# Substitutions in a minibinder against the nucleoside triphosphatase NudI

The target was the nucleoside triphosphatase NudI from Pseudomonadota.

Target sequence: MRQRTIVCPVIQNQGEYLLCKMADDRGVFPGQWALSGGGMEAGETMEEALRREIREELGDALEITDVKPWAFRDDVRVKTYADGTIEQIYMIYLIFDCVSANRDVTFNEEFQAIAWVKPEALAGMDLNVATRETFRQKGLL

Starting minibinder: MSELERLKEEYEEILKELSSKLPDEAKFLGEQFRSIYSKSETEEGKKEVLRYFIEMERMILRVN

The predicted pose of the binder on its target:
């Protein structure tokens, strides 16, 4: 089974969480809300990967002032190819608590919108599975 | 000594330090390590898991 590692920043500013609405042409369920993040590249530390993904997805103006490792999460994802073959992928999520100094997001083509969300409002959002499980593990859902 | 064996020794060393300073965190991460490491099927995947846990535990020790 192929193994893929994802760095996942849980970004807070003034007690609200940054969530990003998936673009309509992205993800299995278009328009769901997700945490930012992406795959580690060869030779990166996890902090290097995390900061690169934040810059690529959320722009250079978002100032991250604190980065703390929080936990791991794992899952098995099933990918179905056009020819009907199935691949299982062992997913490892490296989850970080992050604090930003500002809310200046310039999101990329992965997303169509962003929101800063109070903890009590998370339960009402249409979160993708990985994001929902991350907040559940944190005790916020 | 292989890279895998070197990483195992490094992991054990950093986990020992973490256990001394932050026992609850060390217990939690130790349980996660055993679960994730056992699911990594290849030697390269196991080395990746060791590197991630070593790096995360070093980061935790730096801020505490």
């Amino acid at each position: 089974m192929r193994q893929r590692t994802i760095v996942c920043p849980v970004i807070q500013n003034q007690g609200e969480y940054l969530l990003c609405k998936m673009a309509d042409d992205r993800g299995v369920f278009p328009g769901q809300w997700a945490l930012s993040g992406g795959g580690m590249e060869a030779g990166e530390t996890m902090e290097e990967a995390l900061r690169r993904e934040i810059r690529e997805e959320l722009g250079d103006a978002l100032e991250i002032t604190d980065v703390k490792p929080w936990a791991f999460r794992d899952d098995v994802r099933v990918k179905t190819y056009a020819d009907g073959t199935i691949e299982q992928i062992y997913m490892i999520y490296l989850i970080f608590d992050c604090v930003s100094a500002n809310r200046d997001v310039t999101f990329n083509e992965e997303f169509q919108a962003i929101a800063w969300v109070k903890p009590e409002a998370l339960a009402g959002m249409d979160l993708n599975v990985a994001t929902r499980e991350t907040f559940r593990q944190k005790g916020l859902l | 000594m292989s890279e895998l064996e070197r990483l195992k020794e490094e992991y054990e060393e950093i986990l020992k330090e973490l256990s001394s300073k932050l026992p609850d965190e060390a217990k939690f991460l130790g349980e996660q390590f055993r679960s994730i490491y056992s699911k990594s099927e290849t030697e390269e995947g196991k080395k990746e898991v060791l590197r991630y846990f070593i790096e995360m535990e070093r980061m935790i020790l730096r801020v505490n």

All structures and binding effects described here were predicted by computation, and none was measured.

1. The first variant changed the binder's glutamate 48 to asparagine, and predicted affinity fell. Glu48, in helix 3, had formed a hydrogen bond with Gln3 on a target strand. Asparagine, shorter and uncharged, only grazed that residue, and the binder's Phe28 also came away from target Ala71. Reduced reach may have contributed, though these contacts did not establish the cause. The starting design remained the current lead.

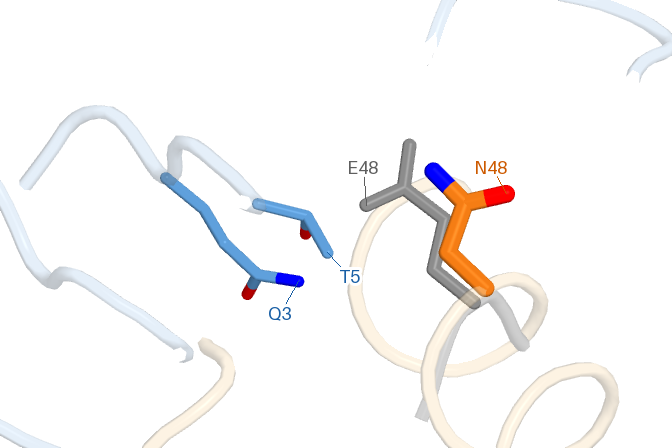
Glutamate 48 to asparagine near target Gln3 and Thr5, with the old side chain in gray, the new one in orange and target residues in blue. The close-ups each come from a single predicted structure, whose polar contacts are dashed; the text goes by what most predictions agree on, which may be fewer bonds.

2. Changing phenylalanine 28 to valine, in helix 2 of the binder, was computed to be favorable. The phenyl ring had rested against target Ala71, whereas valine made no lasting contact with the target. The ring was evidently dispensable, but the contacts did not explain why removing it helped. This variant became the current lead.

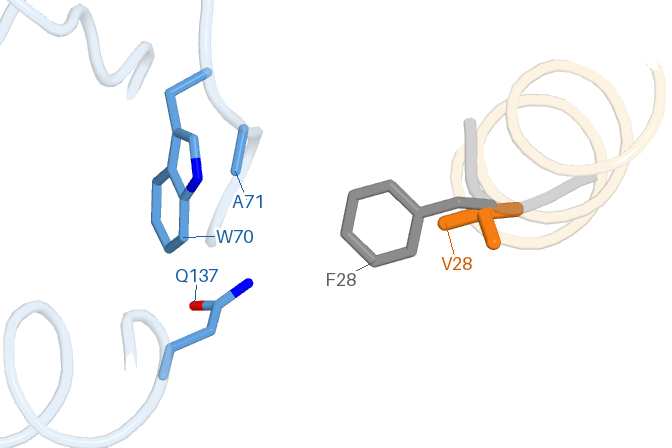
Phenylalanine 28 to valine, with target Trp70, Ala71 and Gln137.

3. With lysine 39 to phenylalanine and glutamate 41 to methionine together, predicted affinity fell sharply. In the current lead, Lys39 of helix 2 formed a salt bridge with target Asp74 and lay against Tyr90, while the loop residue Glu41 touched target Met1 and hydrogen-bonded to its backbone. Neither hydrophobic replacement could supply those polar interactions. The variant could not be placed reliably on the target, and the cost could not be assigned to either substitution.

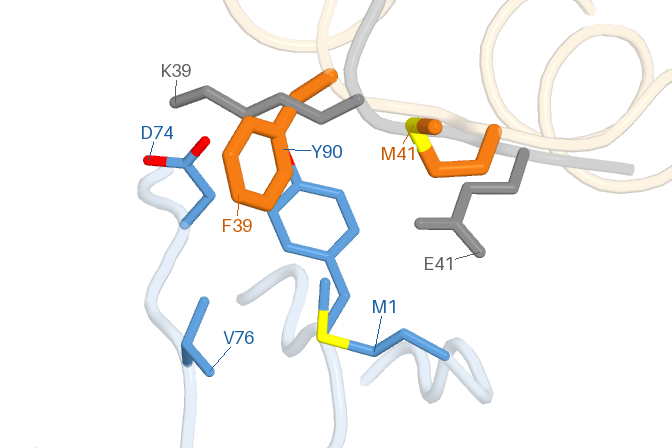
Lysine 39 to phenylalanine and glutamate 41 to methionine, with target Met1, Asp74, Val76 and Tyr90.

4. A variant combining glutamate 41 to lysine with isoleucine 60 to valine was predicted to bind worse. Lys41 no longer held target Met1, consistent with replacing a hydrogen-bond acceptor by a positively charged donor. In helix 3, Val60 skimmed target Pro69 much as isoleucine had. The visible change was therefore in the loop, although the two substitutions were not tested separately.

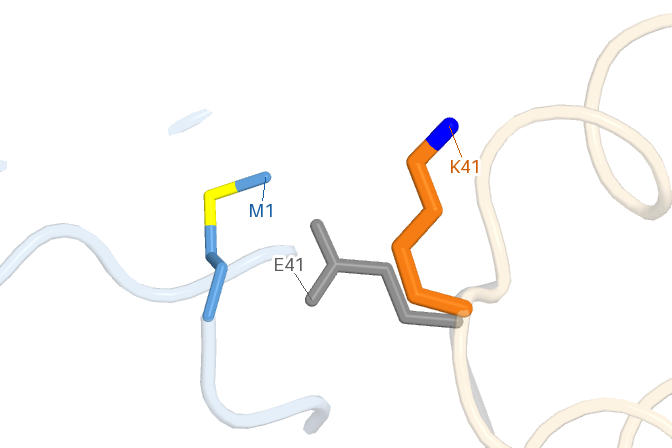
Glutamate 41 to lysine beside target Met1.

5. For glutamate 48 to tyrosine, the predicted effect was strongly negative. Glutamate had hydrogen-bonded to target Gln3, but with tyrosine no dependable binding arrangement emerged, so there were no new contacts to interpret. Both a smaller amide and a bulky ring had now fared worse, suggesting that this position suited glutamate's flexible shape or its charge.

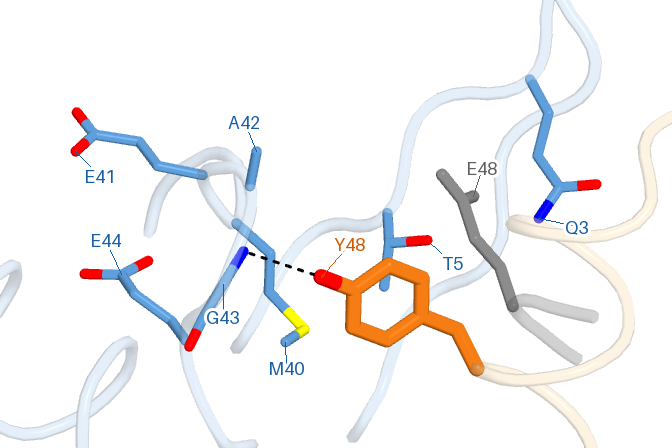
Glutamate 48 to tyrosine, with target Gln3, Thr5 and the stretch from Met40 to Glu44.

6. Predicted affinity dropped steeply with glutamate 41 to aspartate plus phenylalanine 53 to leucine. Asp41 kept the charge but, being shorter, lost the hydrogen bond to target Met1 and only brushed it. Leu53, in helix 3, still met target Phe72, yet the neighboring binder residue Tyr52 lost both its contact with that ring and its hydrogen bond to target Thr5. Either shortened side chain could have unsettled the interface.

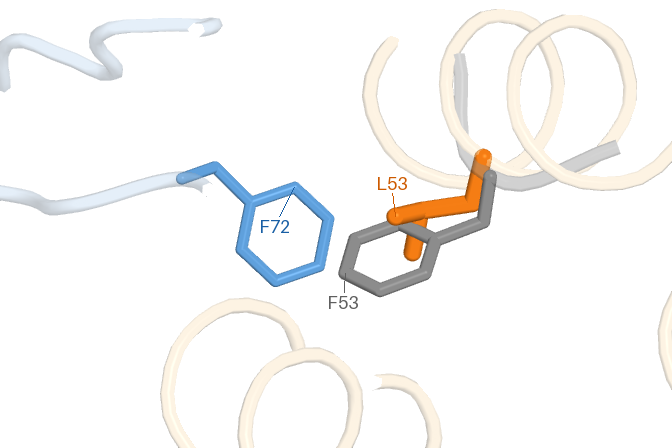
Phenylalanine 53 to leucine beside target Phe72.

7. The substitution of glutamine 32 to alanine was computed to be highly unfavorable. From helix 2, Gln32 had lain against target Phe72 and hydrogen-bonded to its backbone. Alanine preserved the nonpolar contact but had no polar group to offer. Since that bond was the only interaction lost, the position appeared to need a side chain long enough to make a polar link to the target.

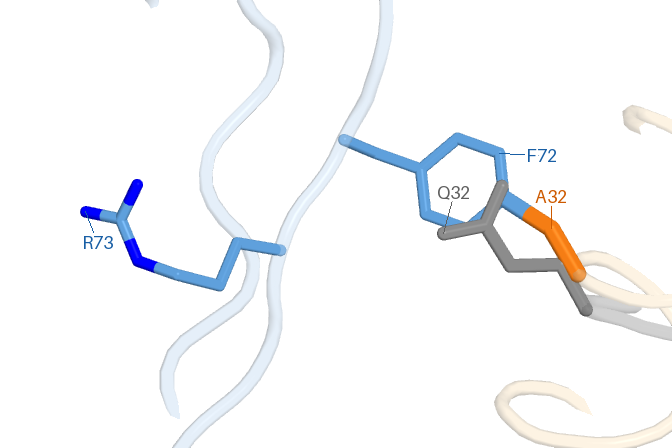
Glutamine 32 to alanine, with target Phe72 and Arg73.

8. Tyrosine 52 to leucine, together with valine 63 to threonine, raised predicted affinity. Tyr52 had hydrogen-bonded to target Thr5 and sat among Thr5, Met40, Met46, Phe72 and Leu94. Leucine gave up the bond, kept those neighbors and also reached target Ile92, while the binder's Glu48 lost its bond to target Gln3. Position 63, late in helix 3, made no persistent target contact with either residue. A branched aliphatic side chain plausibly fitted the largely hydrophobic patch better, although a contribution from Thr63 could not be excluded. Both substitutions were carried into the current lead.

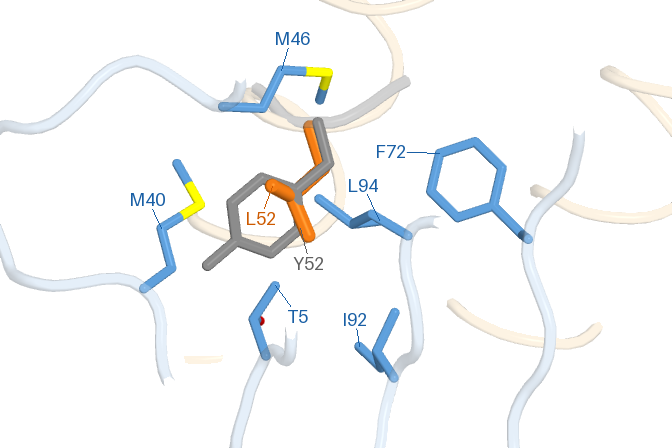
Tyrosine 52 to leucine among target Thr5, Met40, Met46, Phe72, Ile92 and Leu94.

9. The binder was predicted to bind worse after phenylalanine 53 to tyrosine. The new ring still met target Phe72, but the binder's Leu29 lost its own contact with that residue. The added hydroxyl found no hydrogen-bond partner on the target, and it may have disturbed the close nonpolar fit around Phe72.

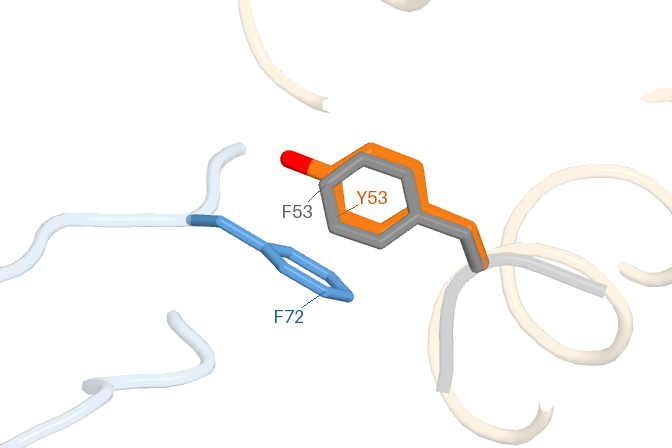
Phenylalanine 53 to tyrosine beside target Phe72.

10. Pairing isoleucine 36 to leucine with leucine 52 to tyrosine had a large negative predicted effect. Ile36, in helix 2, had spanned target Phe72, Asp74, Tyr90 and Ile92; leucine retained only Phe72 and Ile92. The restored Tyr52 regained its bond to target Thr5 but did not reach Phe72 or Ile92. The binder's Glu48 and Glu55 gained hydrogen bonds to target Gln3 and the Glu47 backbone, respectively, while Gln32 lost its bond to the Phe72 backbone. The added bonds apparently could not offset the poorer fit, whichever substitution caused it.

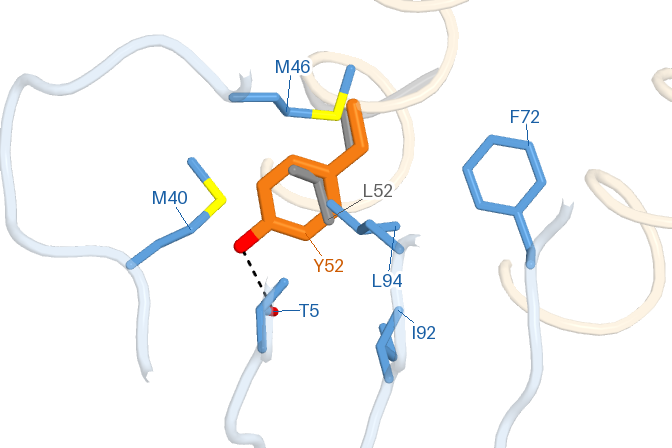
Leucine 52 to tyrosine, with target Thr5, Met40, Met46, Phe72, Ile92 and Leu94.

11. When methionine 59 was changed to tryptophan, predicted affinity rose. Met59, in helix 3, had touched target Pro69 and Phe96. The indole kept both and extended to Met46, Glu47 and Val67, although the binder's Leu52 lost contact with target Met46. A broad, rigid ring probably covered this mostly nonpolar surface more completely than the slender methionine could. The variant became the current lead.

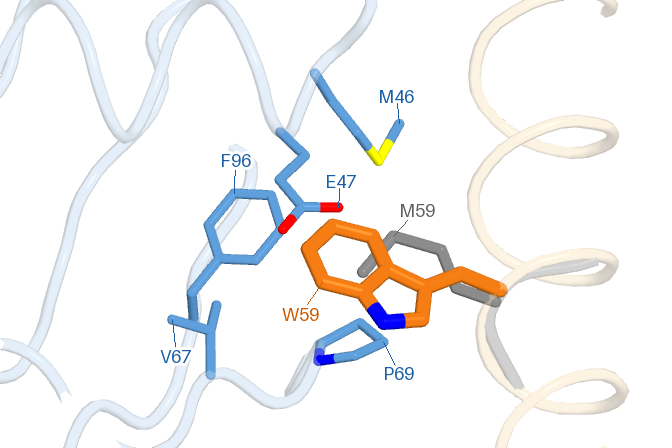
Methionine 59 to tryptophan among target Met46, Glu47, Val67, Pro69 and Phe96.

12. Glutamine 32 to arginine left predicted affinity essentially unchanged. Arginine abandoned glutamine's contact and backbone hydrogen bond with target Phe72 and instead formed a salt bridge with target Asp74. The binder's Leu52 also recovered its contact with target Met46. One polar link seemed able to stand in for another, an exchange that alanine could not make. The current lead kept Gln32.

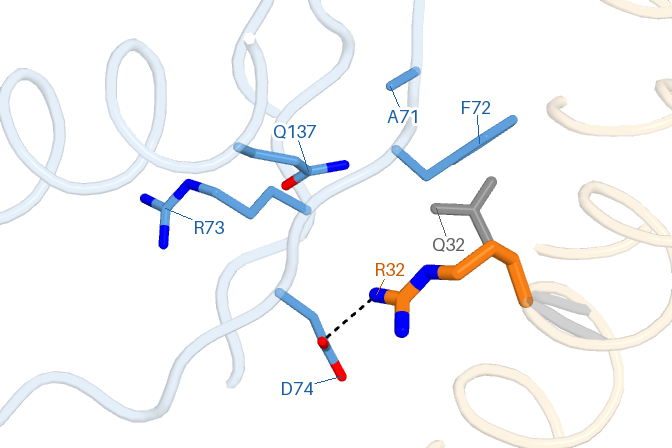
Glutamine 32 to arginine, with target Ala71, Phe72, Arg73, Asp74 and Gln137.

13. Glycine 45 to isoleucine was computed to be unfavorable. Gly45, early in helix 3, had hydrogen-bonded through its backbone to target Gln3. Isoleucine replaced that bond with side-chain contacts to Gln3 and Tyr90. Nearby, the binder's Ser40 lost its bond to Gln3, and Ile36 and Lys39 came away from target Ile92 and Tyr90, respectively. The added bulk probably obstructed a close approach, and new contacts from Leu52 to target Ile92 and Met56 to target Phe96 did not compensate.

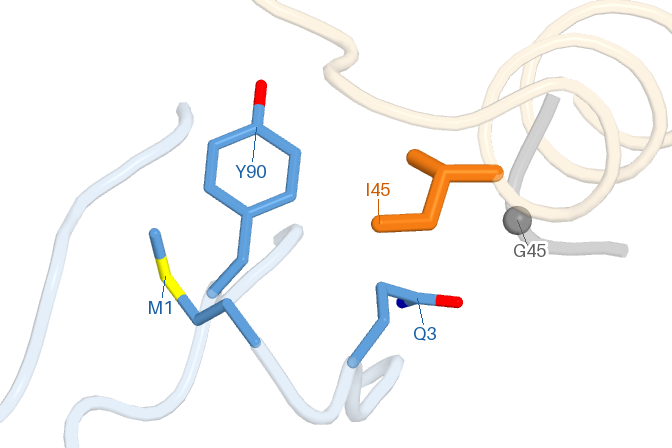
Glycine 45 to isoleucine, with target Met1, Gln3 and Tyr90.

14. Predicted affinity declined with glutamate 55 to arginine. Glu55, in helix 3, had lain against target Thr45 and Met46 and hydrogen-bonded to the Met46 backbone, which begins a target helix. Arginine kept only the contact with Met46, a residue that the binder's Trp59 lost and Leu52 regained. Exposed backbone amides at the start of a helix generally favor a carboxylate, which could explain the cost of reversing the charge.

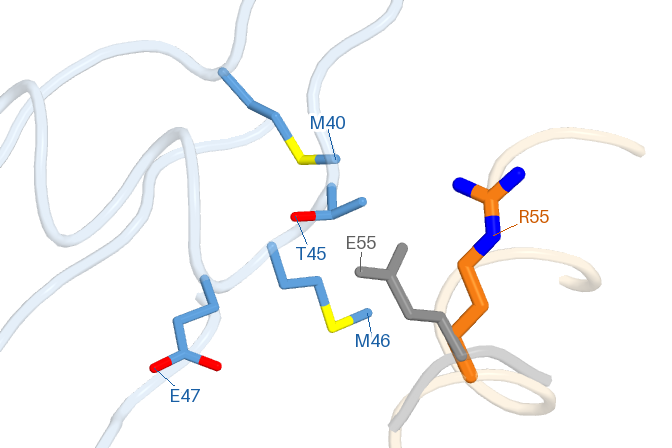
Glutamate 55 to arginine, with target Met40, Thr45, Met46 and Glu47.

15. With leucine 52 to glutamine, the predicted effect was negative. Glutamine hydrogen-bonded to target Thr5 and still touched Phe72, but it lost leucine's contacts with Met40 and Leu94. As the tyrosine variants had hinted, covering the hydrophobic patch seemed to be worth more than bonding to Thr5.

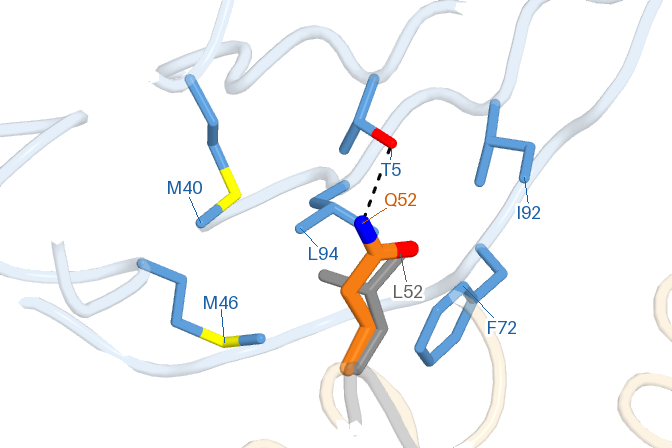
Leucine 52 to glutamine, with target Thr5, Met40, Met46, Phe72, Ile92 and Leu94.

16. The variant carrying phenylalanine 53 to lysine was predicted to bind much worse. Lysine did not maintain the contact with target Phe72, and the binder's Leu52 lost both Phe72 and Leu94. Other binder residues found new partners, with Leu29 meeting target Ala71, Phe33 meeting Phe72 and Leu52 meeting Met46. A charged, flexible chain probably disrupted the hydrophobic cluster that phenylalanine had supported.

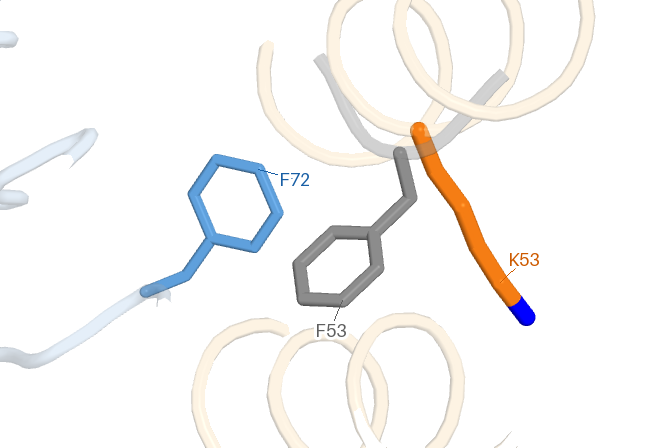
Phenylalanine 53 to lysine beside target Phe72.

17. Serine 40 to alanine combined with leucine 52 to phenylalanine lowered predicted affinity markedly. Without a hydroxyl, the loop residue Ala40 lost serine's bond to target Gln3 and made only glancing contact with Gln3 and Tyr90. Phe52 gained target Ile92 but lost Met40. The binder's Glu48 formed bonds to target Gln3 and Thr5, and Glu55 to Thr45. However, Gln32 lost its bond to the target's Phe72 backbone, and Ile36 and Glu41 came away from target Asp74 and Met1, respectively. The interface appeared to have shifted, through either substitution or both.

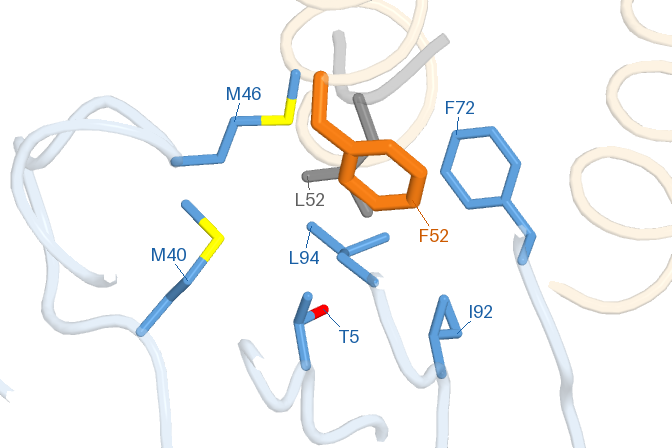
Leucine 52 to phenylalanine, with target Thr5, Met40, Met46, Phe72, Ile92 and Leu94.

18. Leucine 52 to arginine with methionine 56 to phenylalanine was computed to be roughly neutral. Arg52 kept leucine's contacts with target Thr5, Met40, Phe72 and Leu94, presumably through its long aliphatic stem. In helix 3, Phe56 retained methionine's contacts with target Met46, Pro69 and Phe72 and added Trp70, Ala71 and Phe96. The binder's Glu48 also bonded to target Thr5. The broader ring may have offset a cost of placing charge in a nonpolar patch, or both changes may have been neutral. Neither was carried forward.

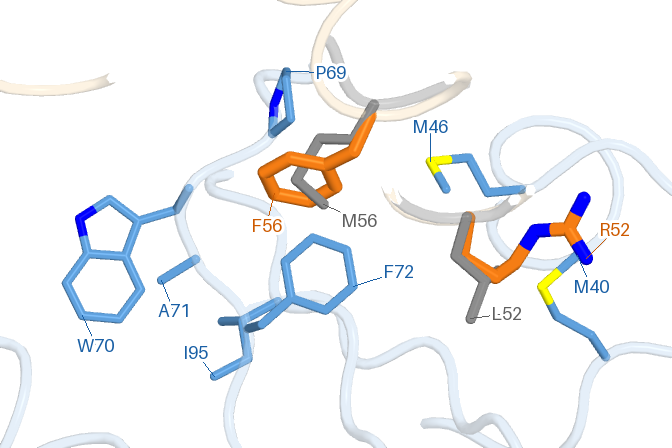
Methionine 56 to phenylalanine and leucine 52 to arginine, with target Met40, Met46, Pro69, Trp70, Ala71, Phe72 and Ile95.

The best design overall was variant 11, carrying phenylalanine 28 to valine, tyrosine 52 to leucine, methionine 59 to tryptophan and valine 63 to threonine. It was predicted to bind far better than the starting design, and its interface was modelled with confidence.

Final minibinder: MSELERLKEEYEEILKELSSKLPDEAKVLGEQFRSIYSKSETEEGKKEVLRLFIEMERWILRTN

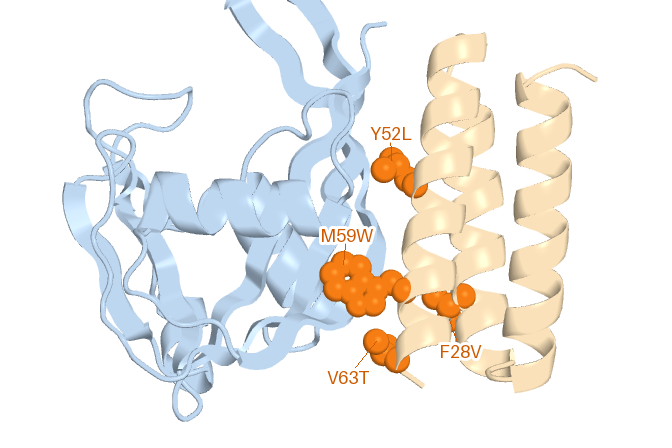
The whole final complex, with the target in pale blue, the binder in pale orange and the side chains that differ from the start as orange spheres.

The predictions favored a binder that enclosed target Phe72 with nonpolar side chains, supplied here by Leu29, Ile36, Leu52, Phe53 and Met56. Phenylalanine was preferred at position 53, where a hydroxyl or a charge was costly. Position 52 did best when it covered target Met40, Phe72 and Leu94, as leucine did; arginine was tolerated alongside Phe56, whereas designs with glutamine or an aromatic ring there fared worse. A large ring suited position 59, over target Val67, Pro69 and Phe96, while position 28 did better with valine than with phenylalanine.

Around that core, the predictions favored a long polar side chain at binder position 32, glutamate at 55 against the target's Met46 backbone, and glycine at 45 next to target Gln3. Glutamate was also the best residue tried at 48, though its bond to Gln3 proved dispensable. The links from binder Lys39 to target Asp74, Ser40 to Gln3 and Glu41 to Met1 seemed worth keeping, but were only altered in paired substitutions. The changes to avoid were bulk at 45, positive charge at 53 or 55, truncation at 32, and trading hydrophobic coverage for an extra hydrogen bond.